Scientist: The target is the Cupin 2 conserved barrel domain-containing protein from the Parcubacteria group.

Target sequence: MKDCVLIRKKEVNNVLALEPMRGKRQLEPFRALFLSKKIPFGIMEDHEVSEAEAEVHKHEADLWIGLEGKAEFIYGGELVEPWIREGTHSNELGGEDIKGGTKVVLKAGDILYIPAGQPHMHTSSKTARMLIIKIPER

Starting minibinder sequence: SEEEEKDEEIEERVKELLKELLEAKSDEEVKELADELVELLKKASPETYKMAFRFFRKNRSILFRNDPLRNYFGQT

Backbone model:
């Protein structure tokens, strides 16, 4: 049985005050808690990202909540040139791009639900920070 | 310009690190090279970042061996 975890607004604000780094990353200390399975979520930063890998999670939904800035998402459609991510029992796919997807901008306060099996990718020309919650799905 | 020369120096060092990563034989060597690479990429031009991103798309096994690289490129 896992322990309950409380994260205060101040702790979130401290993380959002970190200087951005070009590229993608999940922000510490929440990333460490996520990897150790103490929480099912993290804070993703996209900073000056012009290219991204498209993804499919076969048994996991994504719940994205904008915290700061704007991210460009593409979701739905079909993966282009997909591959199976090593070590995932064929449950995780990467792809070169998405064909026929829906393009949206996720702003602070916006909520985007991506069911398991749906292609998606995200980028940002500036700094975007987003809460990402992983939800097990069949 | 001075900034353009600095960008070219960073790009050249990044290219060297990527080549050395292909030849690295131990996790310790990968870690040392990756640590330097990530620090350089923080200062790199968008084009140099893009070059490194494309390199790791072709060489995904290196990402699997090193957590800082996976995090830096959003692979978790």
């Amino acid at each position: 049985m896992k322990d309950c975890v409380l994260i205060r607004k101040k702790e979130v604000n401290n993380v959002l005050a970190l200087e951005p780094m070009r590229g993608k990353r999940q922000l510490e200390p929440f990333r460490a808690l996520f990897l150790s399975k103490k929480i099912p979520f993290g804070i993703m930063e996209d900073h000056e990202v012009s290219e991204a890998e498209a993804e499919v999670h076969k048994h996991e939904a994504d719940l994205w909540i904008g915290l700061e800035g704007k991210a460009e998402f593409i979701y739905g459609g079909e993966l282009v040139e997909p591959w199976i991510r090593e070590g995932t029992h064929s449950n995780e796919l990467g792809g070169e791009d998405i064909k026929g997807g829906t393009k949206v901008v996720l702003k602070a306060g916006d909520i985007l639900y991506i069911p398991a099996g749906q292609p998606h990718m995200h980028t940002s020309s500036k700094t975007a920070r987003m809460l990402i919650i992983k939800i097990p799905e069949r | 310009s001075e900034e353009e020369e600095k960008d070219e120096e960073i790009e050249e060092r990044v290219k060297e690190l990527l080549k050395e990563l292909l030849e690295a034989k131990s996790d310790e060597e990968v870690k040392e090279l990756a640590d330097e690479l990530v620090e350089l990429l923080k200062k790199a031009s968008p084009e140099t970042y893009k070059m490194a991103f494309r390199f790791f798309r072709k060489n995904r096994s290196i990402l699997f061996r090193n957590d800082p690289l996976r995090n830096y490129f959003g692979q978790t």

Every structure and outcome here reflects a computed prediction of the interface, not a laboratory measurement.

The first mutant combines D35->K in the binder's helix 2, R60->P and L63->Y in helix 4, and Y72->Q in helix 5. How does it fare?

Colleague: The predicted effect is negative, so the starting sequence remains the working design. Neither has a reliable placement on the target, which leaves no contacts to compare. Proline may disrupt helix 4, but its effect can't be separated from the other mutations.

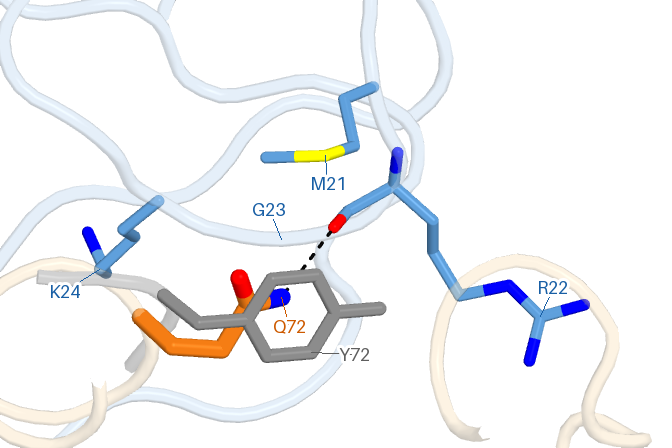
Binder mutation Y72->Q with target M21, R22, G23 and K24, showing the old side chain in gray, the new one in orange and target residues in blue. In every panel, a dashed line is a polar contact in that particular model; only those that persist from model to model count as bonds in the text.

Scientist: What about Y49->L alone, in helix 3?

Colleague: That is also predicted to be negative, and we keep tyrosine. Leucine is hydrophobic but lacks the aromatic ring and hydroxyl. With the binder's position uncertain, I can't say which loss matters.

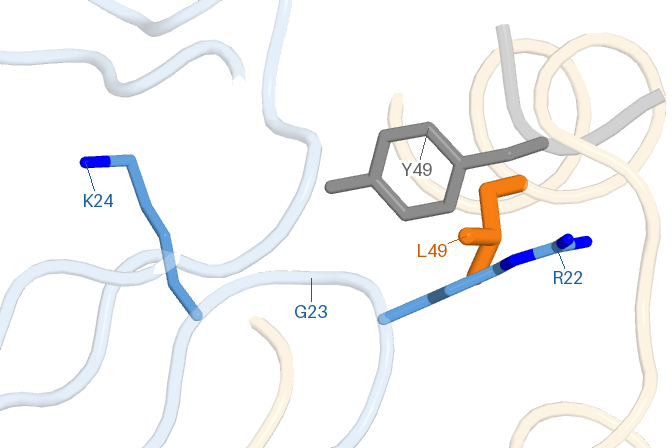
Binder mutation Y49->L with target R22, G23 and K24.

Scientist: And reversing a charge in helix 1 with E8->K?

Colleague: The predicted effect is roughly neutral, so E8 stays. The binder finds no well-defined site with either charge there.

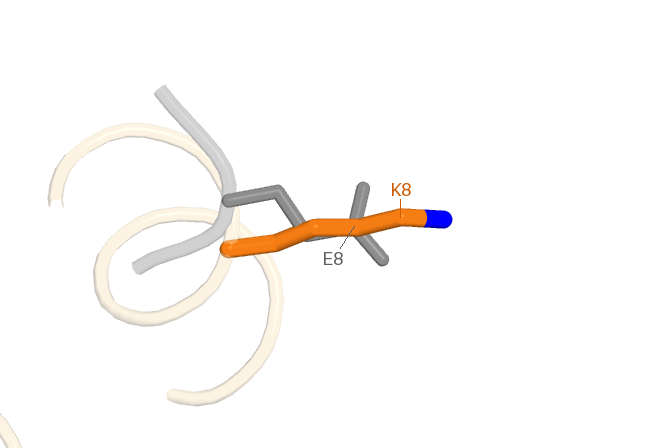
Binder mutation E8->K, with no target residue near enough to draw.

Scientist: What does F53->Y do in helix 3?

Colleague: It makes little predicted difference and isn't kept. Adding a hydroxyl to the ring leaves the docking unresolved.

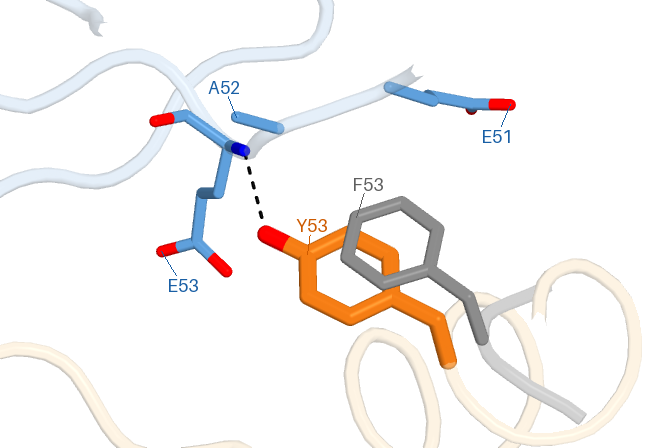
Binder mutation F53->Y with target E51, A52 and E53.

Scientist: Suppose we combine Y49->H and F53->W in helix 3 with R60->Y in helix 4 and Y72->F in helix 5.

Colleague: Together they have a negative predicted effect, and none carries forward. They reshape three aromatic side chains and replace a positive charge with another ring, but there is still no dependable interface to interpret.

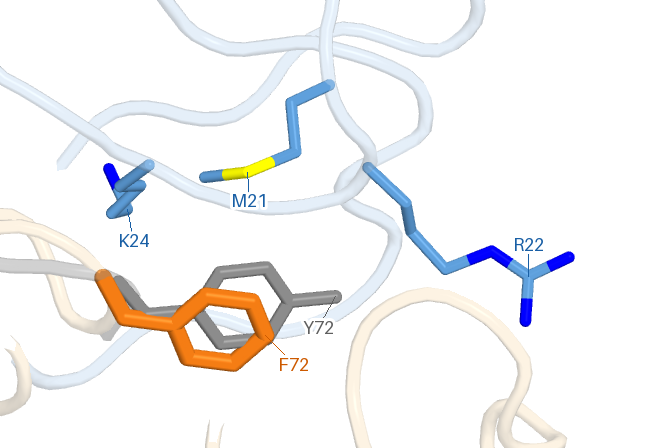
Binder mutation Y72->F with target M21, R22 and K24.

Scientist: How about K42->F in helix 2, A44->Y in the following loop, R57->K in helix 3 and R60->L in helix 4?

Colleague: The prediction is negative, so the working design stands. This mutant gains hydrophobic bulk and loses positive charge without settling convincingly on the target.

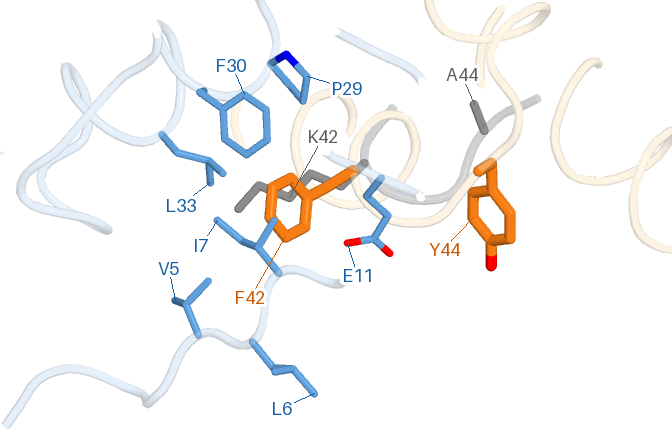
Binder mutations K42->F and A44->Y, with the old binder laid onto the new pose, beside target V5, L6, I7, E11, P29, F30 and L33.

Scientist: What happens with R54->G in helix 3, R60->I, Y72->T, and T76->Q at the end of the binder's tail?

Colleague: Their predicted effect is negative, and we drop them. Glycine, isoleucine and threonine generally suit helices less well than the residues they replace here. That is only a possible cause, since the complex remains uncertain.

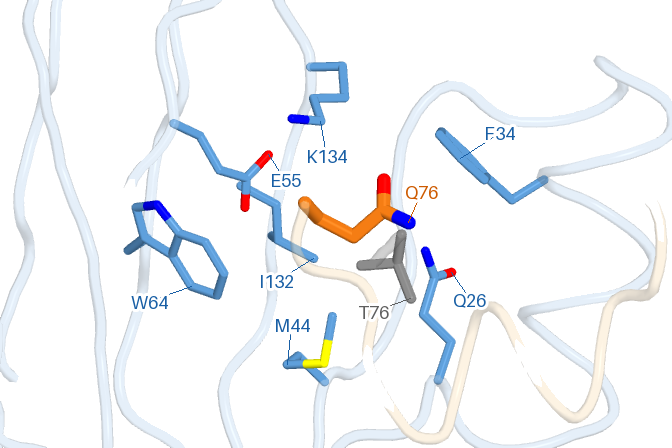
Binder mutation T76->Q, with the old binder laid onto the new pose, beside target Q26, F34, M44, E55, W64, I132 and K134.

Scientist: And P46->L, early in helix 3?

Colleague: It comes out about neutral in the prediction, so proline stays. Removing its backbone constraint doesn't resolve where the binder sits.

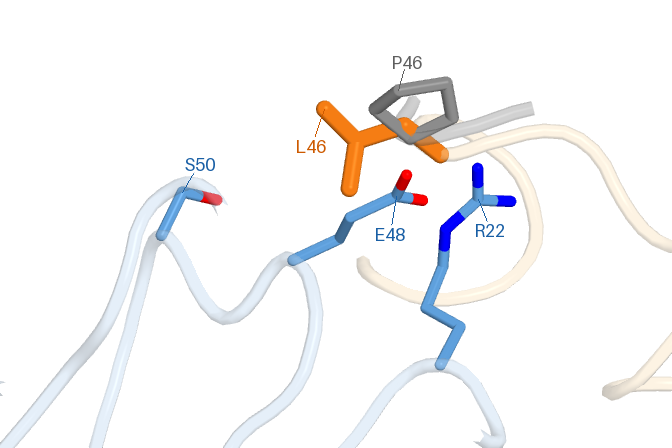
Binder mutation P46->L with target R22, E48 and S50.

Scientist: What if P46->Q comes with F53->Y, R60->I and, in helix 5, F73->D?

Colleague: That set has a negative predicted effect and is left behind. F53->Y was neutral alone, which points toward the other mutations or their combination, but no trustworthy contacts narrow it down.

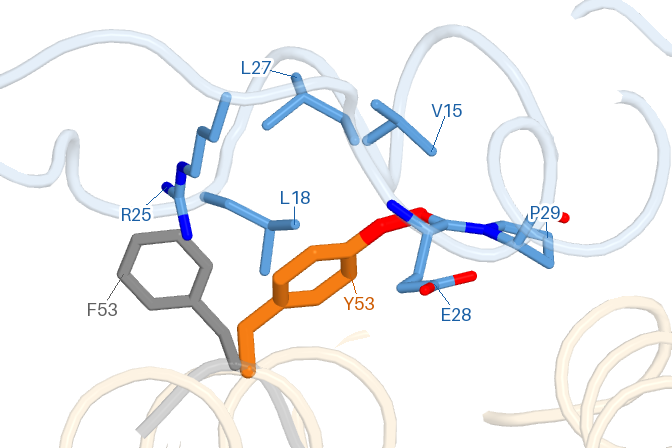
Binder mutation F53->Y, with the old binder laid onto the new pose, beside target V15, L18, R25, L27, E28 and P29.

Scientist: What does F64->Y do in helix 4?

Colleague: The predicted effect is positive, and this becomes the working design. With phenylalanine the binder had no reliable placement, and now it has one. Binder Y64 hydrogen-bonds to target E53 and W83 and rests against target R85. The added hydroxyl plausibly helps locate the binder by finding polar partners, while the ring offers a flat surface to the arginine.

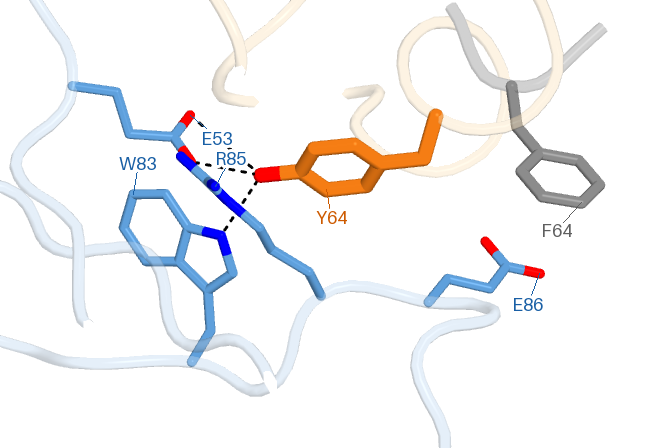
Binder mutation F64->Y with target E53, W83, R85 and E86.

Scientist: On that background, how does Y49->D fare in helix 3?

Colleague: Its predicted effect is negative, so Y49 stays. The tyrosine lies against target R22 and G23, whereas aspartate only grazes R22. Binder Y72 also loses its packing against target R22 and its hydrogen bond to that residue's backbone. A negative charge might seem suited to an arginine, but this patch appears to prefer a broad ring, which would also fit the leucine result.

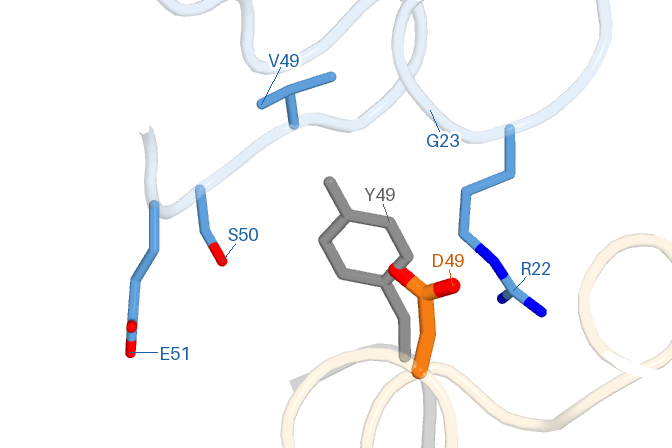
Binder mutation Y49->D with target R22, G23, V49, S50 and E51.

Scientist: And K42->Q in helix 2?

Colleague: That has a positive predicted effect, and Q42 joins Y64 in the working design. Lysine packed against target M21. Glutamine keeps that contact, adds packing with target R22 and hydrogen-bonds to its backbone. A neutral amide may sit more comfortably beside arginine than another positive charge does. The gain comes even though binder P46 loses contact with target R22, and binder Y64 loses its hydrogen bonds to target E53 and W83.

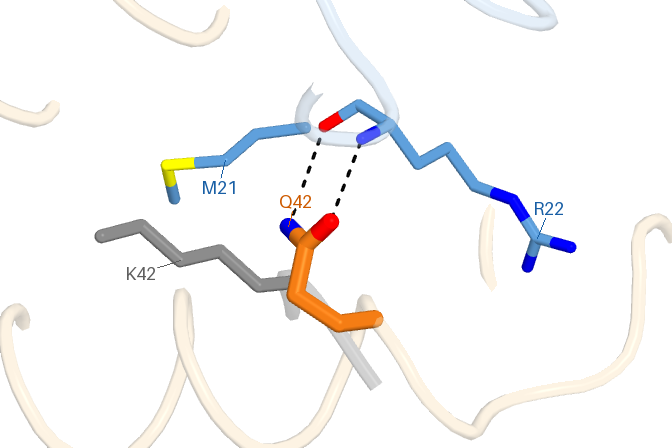
Binder mutation K42->Q with target M21 and R22.

Scientist: What about G74->A in the tail loop?

Colleague: Negative, by the prediction, so we keep glycine. It brushes target K24, E55 and R85, while alanine makes no consistent contact. Elsewhere, packing is lost between binder R57 and target E96, binder R60 and target W83, and binder Y64 and target E86. Binder R54 and R60 gain salt bridges to target E96 and E53, respectively, but R60 also approaches the like charge of target R85. Glycine's flexibility may let the wider interface fit in a way that the new salt bridges can't replace.

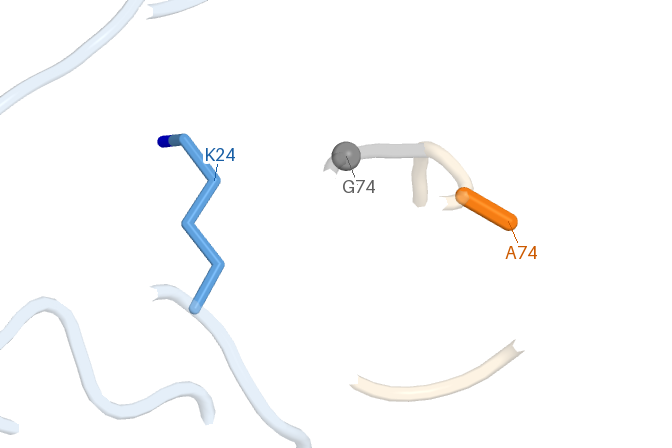
Binder mutation G74->A with target K24.

Scientist: How does R60->L do by itself in helix 4?

Colleague: The predicted effect is negative, and arginine stays. Both side chains lie against target W83, and the mutant even adds packing between binder K50 and target E51, so the contacts don't explain the result.

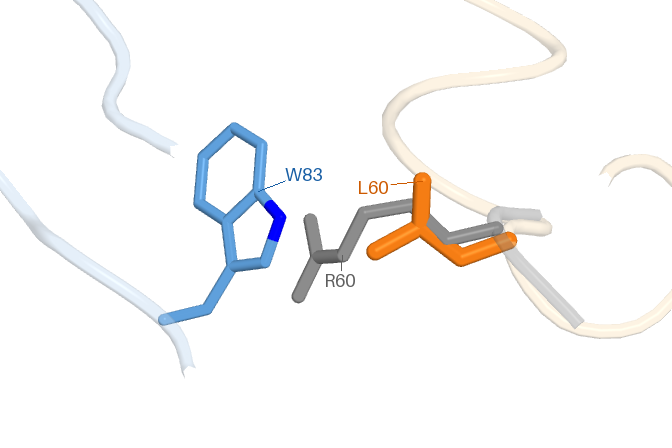
Binder mutation R60->L with target W83.

Scientist: Take F53->L and R57->M in helix 3, R60->Q in helix 4 and N71->S in helix 5. What follows?

Colleague: A negative predicted effect, leaving the working design unchanged. Binder R57 had a salt bridge to target E96, a hydrogen bond to the backbone of target A52, and packing with target W83 and E96. Methionine touches target E53 and W83 but supplies neither polar interaction. Binder N71 lay against target R25 and R31 and hydrogen-bonded to the backbone of target Q26, a patch the shorter serine only skims.

Binder L53 retains the contacts with target E51 and A52, binder Q60 still meets target W83, and binder K50 gains packing with target E51. The losses at 57 and 71 are therefore plausible causes, though neither is isolated.

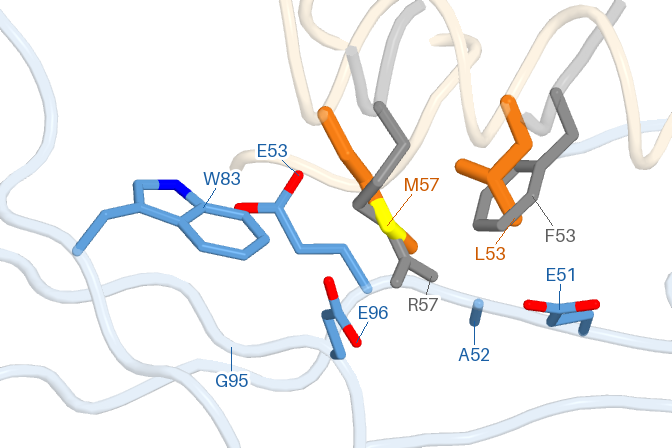
Binder mutations R57->M and F53->L with target E51, A52, E53, W83, G95 and E96.

Scientist: What about Q42->K in helix 2 and F53->K in helix 3, with Q75->I and T76->I in the tail?

Colleague: The predicted effect is strongly negative, and none is kept. Binder K42 touches target M21 but gives up glutamine's contacts with target R22. Binder K53 trades the ring's packing against target E51 and A52 for a hydrogen bond to the E51 backbone. Next door, binder R54 loses its salt bridge to target E51. Binder Y64 regains its hydrogen bonds to target E53 and W83 but stops packing against target E86.

In the tail, I75 meets target R85 as glutamine did. Binder T76 touched target M44 and hydrogen-bonded to target E55 and K134. Isoleucine loses those bonds and lies against target Q26, M44, W64 and I132. Undoing the favorable Q42 probably contributes, but the blame can't be divided.

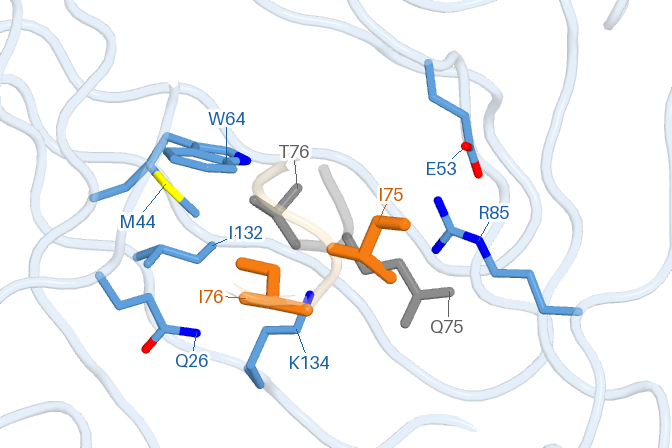
Binder mutations T76->I and Q75->I with target Q26, M44, E53, W64, R85, I132 and K134.

Scientist: And Q75->I and T76->I with A44->S, in the loop after helix 2, and L63->M in helix 4?

Colleague: Here the predicted effect is strongly positive, and all four enter the working design. Binder I76 exchanges threonine's hydrogen bonds for packing against target F34, M44, I132 and K134, a largely hydrophobic patch that should suit isoleucine. Binder I75 keeps the contact with target R85. Binder S44 hydrogen-bonds through its backbone to target R22, just as alanine did, and binder M63 grazes target E53, where leucine had no stable contact.

Elsewhere, binder Q42 now uses its backbone instead of its side chain to bond to the backbone of target R22, and binder P46 packs against R22 again. Binder Y49 gains a hydrogen bond to the backbone of target E51 while losing target G23, and binder Y64 loses its packing with target E86. It is tempting to credit I76, but the same tail appeared in the strongly negative mutant, so the accompanying mutations matter.

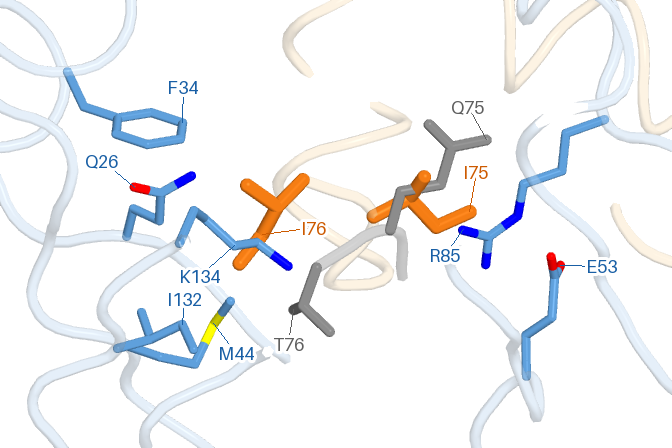
Binder mutations T76->I and Q75->I with target Q26, F34, M44, E53, R85, I132 and K134.

Scientist: Which design is best overall?

Colleague: That one, carrying K42->Q, A44->S, L63->M, F64->Y, Q75->I and T76->I. Its predicted improvement over the start is large, and its interface is modelled with confidence.

Final sequence: SEEEEKDEEIEERVKELLKELLEAKSDEEVKELADELVELLQKSSPETYKMAFRFFRKNRSIMYRNDPLRNYFGII

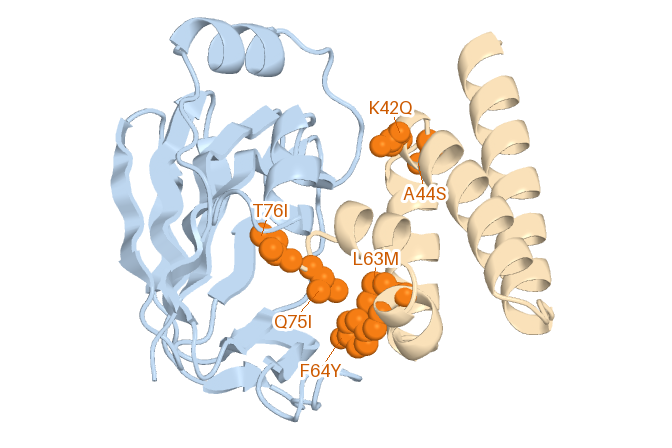
The whole final complex, with the target in pale blue, the binder in pale orange and side chains that differ from the start as orange spheres.

Scientist: So what does this target want from a binder?

Colleague: The predictions most directly favor tyrosine at binder position 64, against target E53, W83 and R85, and glutamine over lysine at 42, beside target M21 and R22. They also favor aromatic packing, with binder Y49 and Y72 around target R22 and, less certainly, binder F53 against target E51 and A52.

The best model pairs opposite charges, with binder R54, R57 and R65 meeting target E51, E96 and E86, respectively, and binder D67 meeting target R31. Binder S61 hydrogen-bonds to target E86, and binder N71 to target Q26 and R31. In the tail, I75 rests on target R85 and I76 on the hydrophobic patch around target M44, though these isoleucines are favored only in combination with other mutations.

The predictions argue against leucine or aspartate at binder position 49, leucine in place of R60 beside target W83, and alanine in place of the flexible G74.